Mutating a minibinder against a bacterial MarR family protein

Target, a bacterial MarR family protein: MTRWSFLTTHARVLLIIAGEPDIRLRDIATALGITERRAHAVVADLVDNDYVNRQRVGRRNRYEIQSQRQINDDVIALNIGDLLDLLVRTSAKSGNIDGD

Starting minibinder: SLFDAEADEHNPYYRILDKEDRKLYQETSIAIARTIIAIARGDLKNAKRYFKSLKKSRKAVRKRMKNKKIRKAALKELDKFIEVFEEEIAELQ

Modelled complex:
């Protein structure tokens, strides 16, 4: 995965969580090139806005995307599931996007 | 907002762009978002219109974005979006 993106940090975290619902905060931080503190803040924002539900399962967090939650800002009026479906296709079309 | 680059305080690249490059970044992000919405709604007319605007933004990024490293990465990502959007729009027809 390149470090540049037209997607915001919040959108990129949603994509990571959708692909790995039990991902650790440190792995999110590494994937995006941000601190664990910033990754924690982004995840907290997503939970606070009901885009993601977070449960503790043993020693790890597990996340659930609230696919029916409506994104309604000045730019996007779309549910999260439909947004993620299209964004995942952009990743698949470009082939393997790793962080080499 | 998921597509509002000005609100993305955690983006390490936004703060190093000058004013003109930030404007190009924001306009392009909006064009991507609007194209996604129109495609998801099956709105062919608006999907074509916003996609045309996105392709104009790619030309502007190529010609005018001053930061060479970010410009190269931006064009690579835009080409990925454009490829997918062409296929999705063709399926709506």
């Amino acid at each position: 995965m390149t470090r540049w993106s037209f997607l915001t940090t919040h959108a990129r975290v949603l994509l990571i969580i959708a692909g790995e619902p039990d991902i650790r905060l440190r792995d999110i931080a590494t994937a995006l090139g941000i601190t664990e503190r910033r990754a924690h803040a982004v995840v907290a924002d997503l939970v606070d806005n009901d885009y993601v539900n977070r449960q503790r399962v043993g020693r790890r967090n597990r996340y659930e995307i609230q696919s029916q939650r409506q994104i309604n800002d000045d730019v996007i009026a779309l549910n999260i599931g439909d947004l993620l479906d299209l964004l995942v296709r952009t990743s698949a079309k470009s082939g393997n996007i790793d962080g080499d | 907002s998921l597509f509002d680059a000005e609100a993305d305080e955690h983006n390490p690249y936004y703060r190093i762009l000058d004013k003109e490059d930030r404007k190009l970044y924001q306009e392009t992000s909006i064009a991507i978002a609007r194209t996604i919405i129109a495609i998801a709604r099956g709105d062919l007319k608006n999907a074509k219109r916003y996609f045309k605007s996105l392709k104009k933004s790619r030309k502007a990024v190529r010609k005018r974005m001053k930061n060479k490293k970010i410009r190269k990465a931006a064009l690579k990502e835009l080409d990925k979006f454009i490829e997918v959007f062409e296929e999705e729009i063709a399926e709506l027809q």

All structures and binding effects described here come from computation, not from measurement.

1. K80I, applied to the starting design, yields a binder predicted to be about equivalent. Lys80, in the binder's helix 4, rests against target Ser94, and isoleucine also reaches Thr90 and Lys93. Elsewhere, binder Glu83 picks up target Lys93 while binder Ala40 loses target Leu78. The wider contact brings no clear benefit, so the starting design remains the running best.

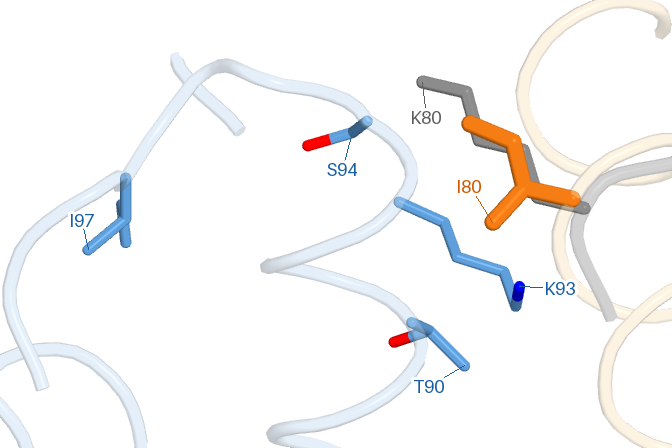
K80I, with the old side chain in gray, the new one in orange, and target Thr90, Lys93, Ser94 and Ile97 in blue. In every panel, a dashed line is a polar contact in that particular model; the text goes by what most predictions agree on, which may be fewer bonds.

2. Following F3N, D8I and V84H together, the binder is predicted to bind more weakly. In the running best, loop residue Phe3 touches target Leu83, loop residue Asp8 hydrogen-bonds to target Thr9, and Val84 in helix 4 lies against target Thr90 and Lys93. The variant has no reliable pose. Giving up two hydrophobic side chains and a hydrogen-bonding one could all hurt, but no single mutation can be blamed.

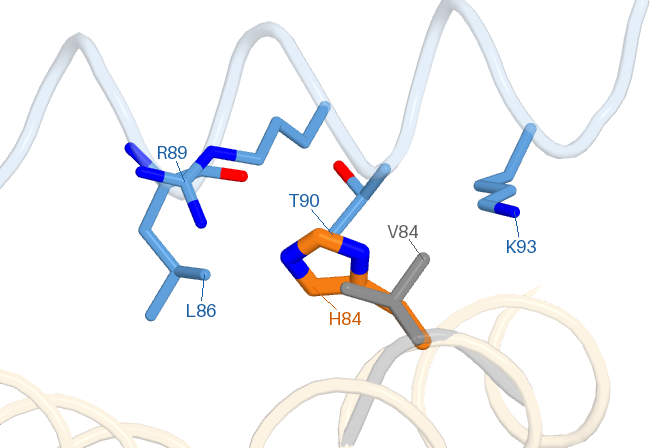
V84H, with the variant laid onto the earlier design's pose, beside target Leu86, Arg89, Thr90 and Lys93.

3. If A74F is made, the binder is expected to bind worse. Ala74 in helix 4 sits against target Trp4 and Phe6. The variant cannot be placed with confidence, but a likely explanation is that a phenyl ring does not fit where a methyl group already meets two aromatic side chains.

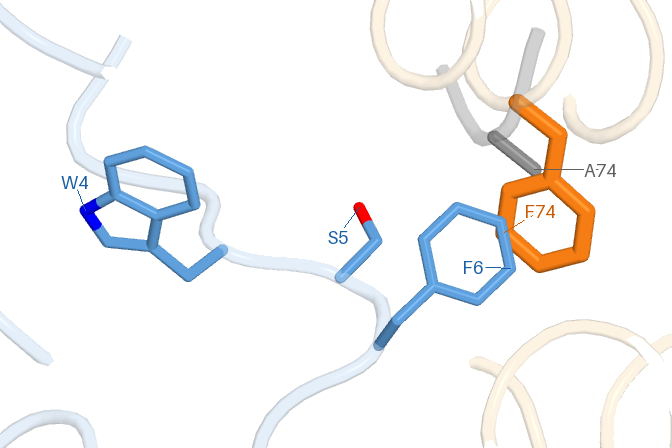
A74F beside target Trp4, Ser5 and Phe6.

4. The calculations indicate that E83K is roughly neutral toward complex formation. Glu83 in helix 4 only grazes target Lys93, and lysine makes no lasting target contact. Binder Glu88 also loses its packing against target Arg89. Tolerating a charge reversal suggests that position 83 contributes little here, and the mutation is not kept.

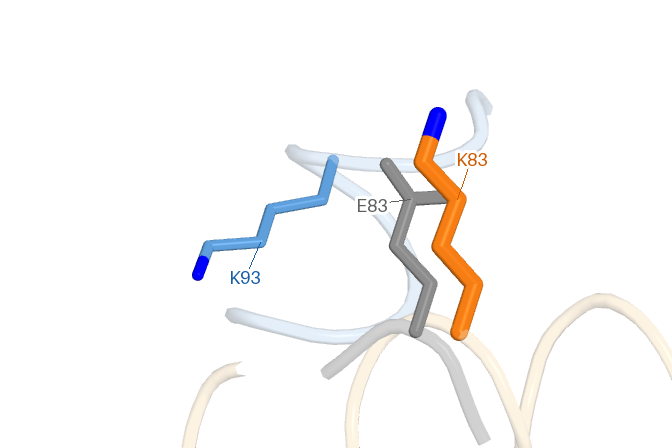
E83K near target Lys93.

5. E83D probably makes no difference to binding, going by the prediction. Aspartate keeps the negative charge but is shorter and finds no steady partner, and binder Ala40 slips away from target Leu78. The running best is unchanged.

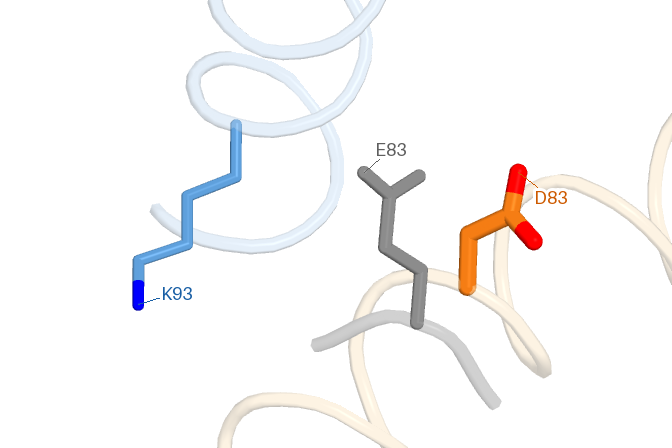
E83D near target Lys93.

6. Introduced into this binder, E77D is a neutral change for predicted binding. Glu77 in helix 4 hydrogen-bonds to target Ser5 and the backbone of Phe6. Aspartate loses the Ser5 bond but keeps the backbone one, and lies against target Trp4, Ser5 and Phe6. The shorter acid seems an adequate substitute, though Glu77 stays.

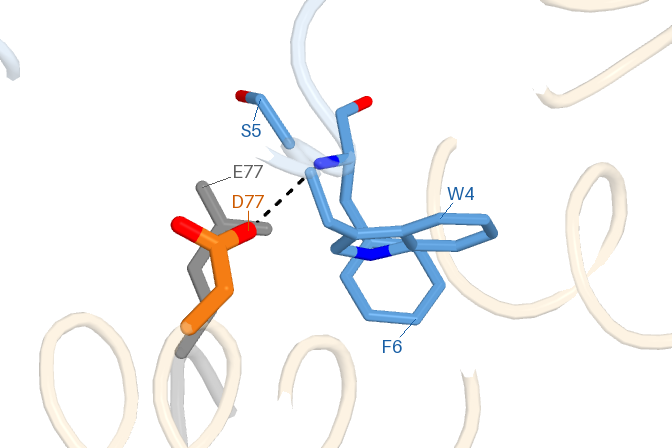
E77D with target Trp4, Ser5 and Phe6.

7. E77Y, applied to the same design, yields what is predicted to be a looser binder. There is no trustworthy pose from which to read new contacts. Since aspartate is tolerated, the position may need a compact hydrogen-bond acceptor for the backbone of target Phe6, a role that a bulky phenol would fill poorly.

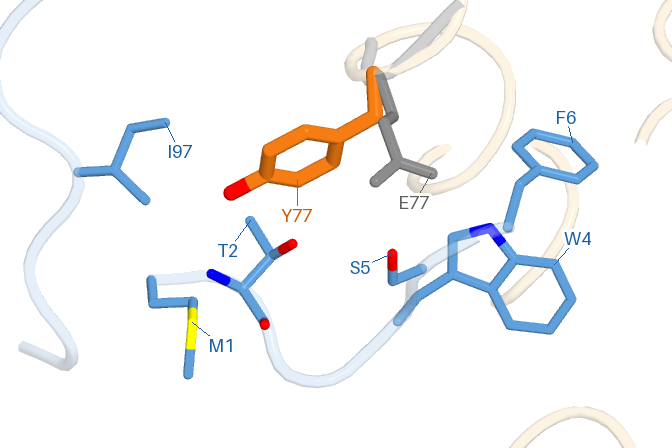
E77Y, with the variant laid onto the earlier design's pose, among target residues including Trp4, Ser5 and Phe6.

8. Following I70V, the binder is predicted to bind about as strongly as before. Ile70 in helix 4 touches target Trp4, and so does valine, while binder Pro12 gains a contact with target Thr2. The extra carbon of isoleucine appears dispensable, but the running best keeps it.

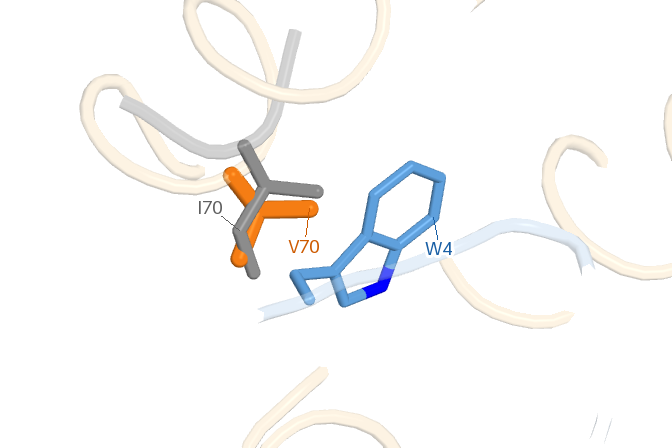
I70V against target Trp4.

9. If I32G is made, the binder is expected to bind the target less well. Ile32 in helix 2 presses against target Phe6, and the variant has no dependable pose. Glycine removes that hydrophobic surface and tends to destabilize helices, either of which could explain the loss.

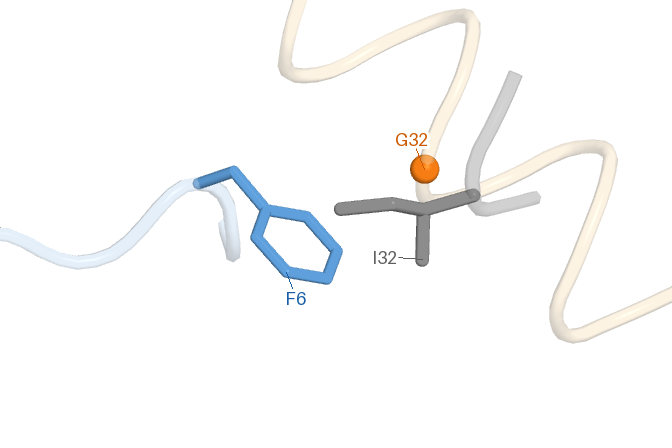
I32G next to target Phe6.

10. By calculation, A40S neither favors nor disfavors complex formation to any clear degree. Ala40 in helix 2 contacts target Leu78, whereas serine only brushes Leu78, Asp82 and Leu86. It seems too small to engage them properly, and it is not carried forward.

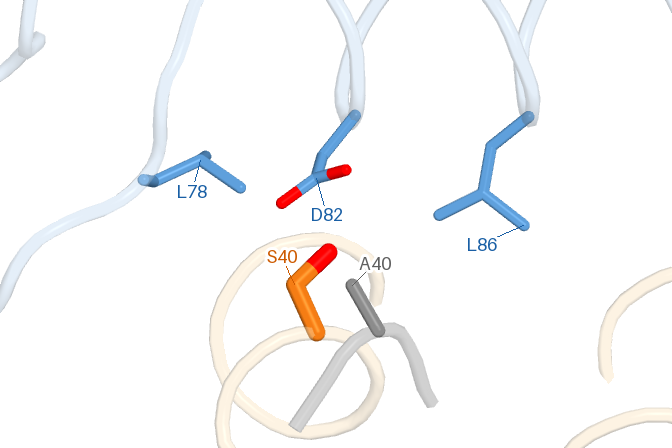
A40S with target Leu78, Asp82 and Leu86.

11. K80E probably leaves predicted binding about where it is. Binder Lys80 touches target Ser94, but the glutamate variant cannot be positioned confidently, so its contacts are unknown and cannot explain the tie. The starting design is still the running best.

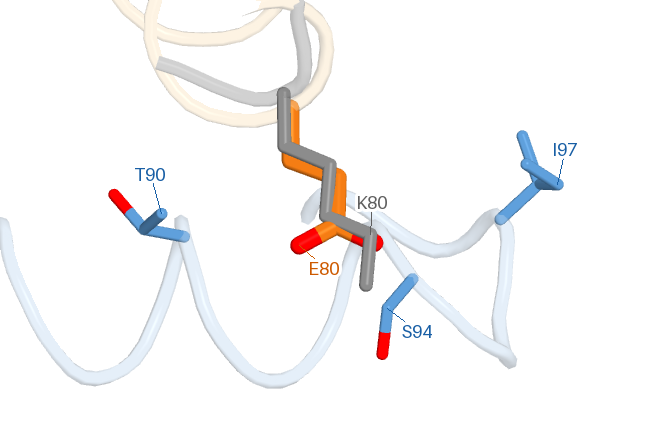
K80E near target Thr90, Ser94 and Ile97.

12. Introduced into this binder, A33V is a predicted setback for binding. Ala33 in helix 2 has no steady contact with the target, and the valine variant gives no reliable pose, so the contacts leave the result unexplained. One possibility is that valine, which branches right next to the backbone, sits awkwardly at this point in the helix.

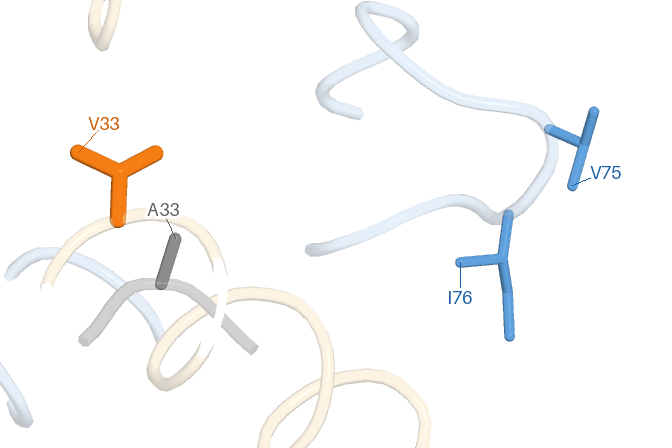
A33V near target Val75 and Ile76.

13. D8N yields a binder modelled as equivalent to the running best. Asp8, in the binder's opening loop, touches target Thr8 and Thr9 and hydrogen-bonds to both the side chain and backbone of Thr9. Asparagine keeps only the Thr8 contact. Binder Arg41 loses its bond to the backbone of target Ala77, and binder Glu88 its packing against target Arg89, while binder Pro12 gains target Thr2. These losses cost surprisingly little, but the mutation is not kept.

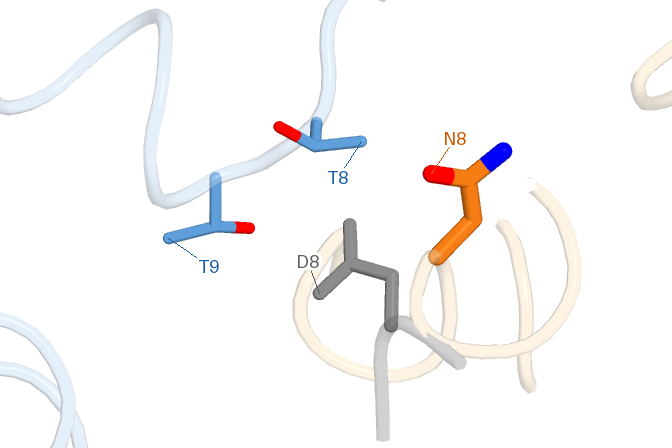
D8N beside target Thr8 and Thr9.

14. Following A40V, the binder is predicted to bind more strongly. Valine keeps alanine's contact with target Leu78 and extends to Asp82, and binder Glu83 settles against target Lys93. The added nonpolar bulk plausibly fills space beside helix 2 that alanine and serine leave open. This variant becomes the running best.

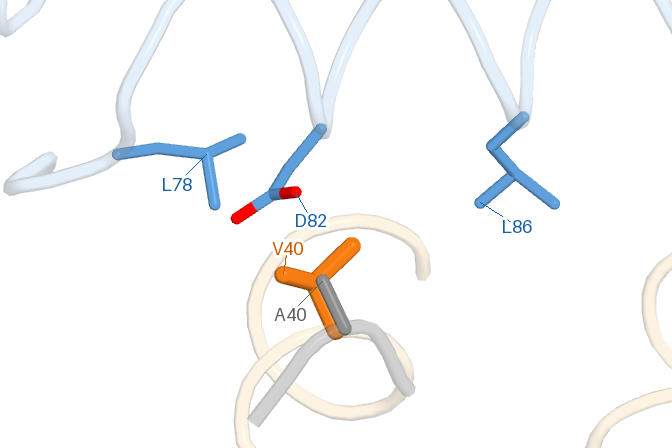
A40V with target Leu78, Asp82 and Leu86.

15. If R15K, V40Q and K80N are made together, the binder is expected to bind better. Position 15 in helix 1 still places a positive charge near target Arg38. Gln40 keeps valine's contacts with target Leu78 and Asp82, adds Leu86 and hydrogen-bonds to the Asp82 backbone. Asn80 touches target Lys93 as well as Ser94. Binder Ile36 and Ile39 also gain target Leu87 and Leu86, respectively. Glutamine's reach and amide offer an attractive explanation, but none of the mutations is tested alone. All three enter the running best.

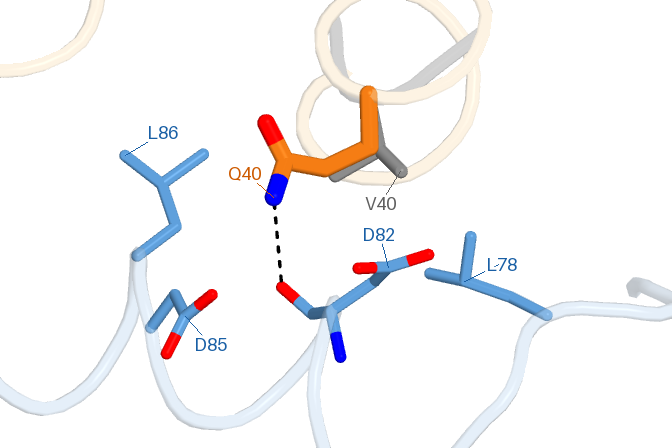
V40Q with target Leu78, Asp82, Asp85 and Leu86.

16. The calculations indicate that A33Y favors complex formation. Where binder Ala33 has no steady partner, tyrosine lies against target Leu7, Ala11, Val75 and Ile76 and hydrogen-bonds to the side chain and backbone of Thr8. The binder's N-terminus adjusts: Leu2 moves its backbone hydrogen bond from target Thr8 to His10 and trades Leu14 and Ile71 for Asp45, while binder Ser1 adds packing against target Asp73. Given the valine result, added bulk alone is apparently not enough. Tyrosine seems long enough to enter a hydrophobic recess and reach a polar partner there, and it joins the running best.

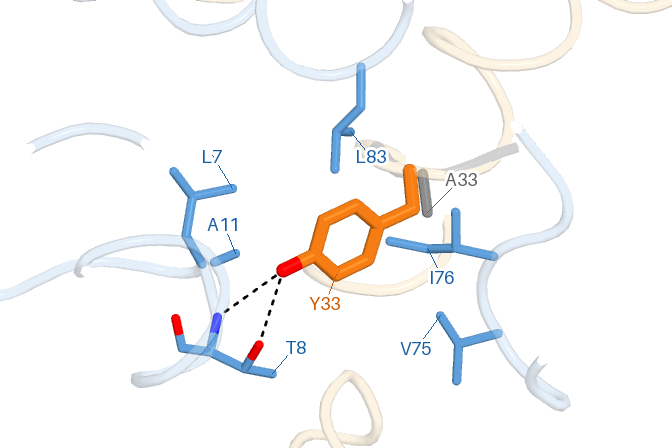
A33Y among target Leu7, Thr8, Ala11, Val75, Ile76 and Leu83.

17. E83A probably makes no difference to binding, as modelled. In the running best, Glu83 lies against target Lys93 and forms a salt bridge with it, and alanine does neither. Elsewhere, binder Asp8 gains contact with target Thr8, and binder Lys15 comes close to the like charge of target Arg38. The salt bridge may be worth little, as is common for those exposed to water. Glu83 is retained.

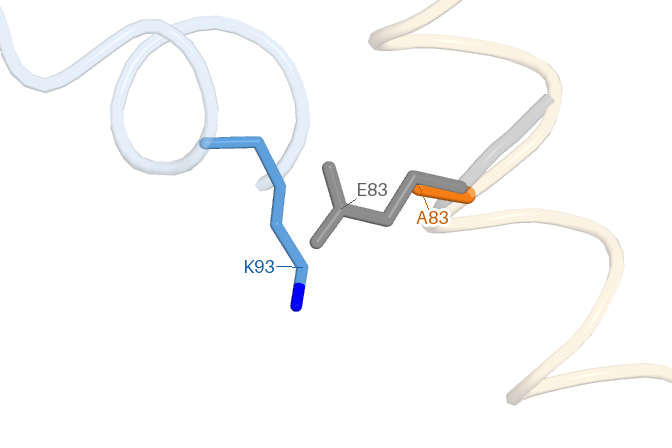
E83A near target Lys93.

The best design overall comes from round 16. It carries R15K, A33Y, A40Q (by way of valine) and K80N, and is predicted to bind far better than the starting design.

Final sequence: SLFDAEADEHNPYYKILDKEDRKLYQETSIAIYRTIIAIQRGDLKNAKRYFKSLKKSRKAVRKRMKNKKIRKAALKELDNFIEVFEEEIAELQ

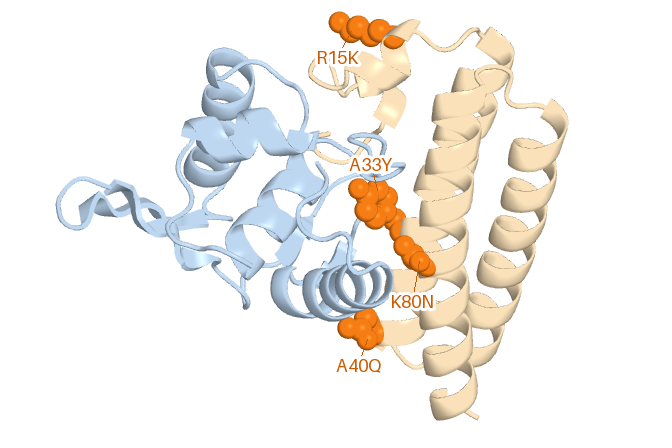
The whole final complex, with the target in pale blue, the binder in pale orange and side chains that differ from the start as orange spheres.

The predictions favor a binder that fits closely around target Trp4 and Phe6, using Tyr13, Leu17, Tyr25, Thr28, Ile32, Ile70, Ala73, Ala74 and Leu78. In that region they prefer hydrophobic bulk at binder position 32, a small side chain at 74 and an acid of either length at 77, while 70 accepts isoleucine or valine.

Along helix 2, they favor side chains that combine packing with a hydrogen bond. Binder Tyr33, reaching target Thr8, is the clearest case. Position 40, facing target Leu78 and Asp82, does better with valine than with alanine, and the best design has glutamine there, though that was tested only alongside Lys15 and Asn80. Binder Ile36, Ile37, Ile39 and Phe81 cover the neighboring hydrophobic surface, including target Ile76, Leu83, Leu86 and Leu87.

Single mutations at binder positions 80 and 83 make little predicted difference, as does D8N, so a visible salt bridge or hydrogen bond need not be an important one. The predictions argue against glycine at 32, valine at 33, phenylalanine at 74, tyrosine at 77, and the combination of F3N, D8I and V84H.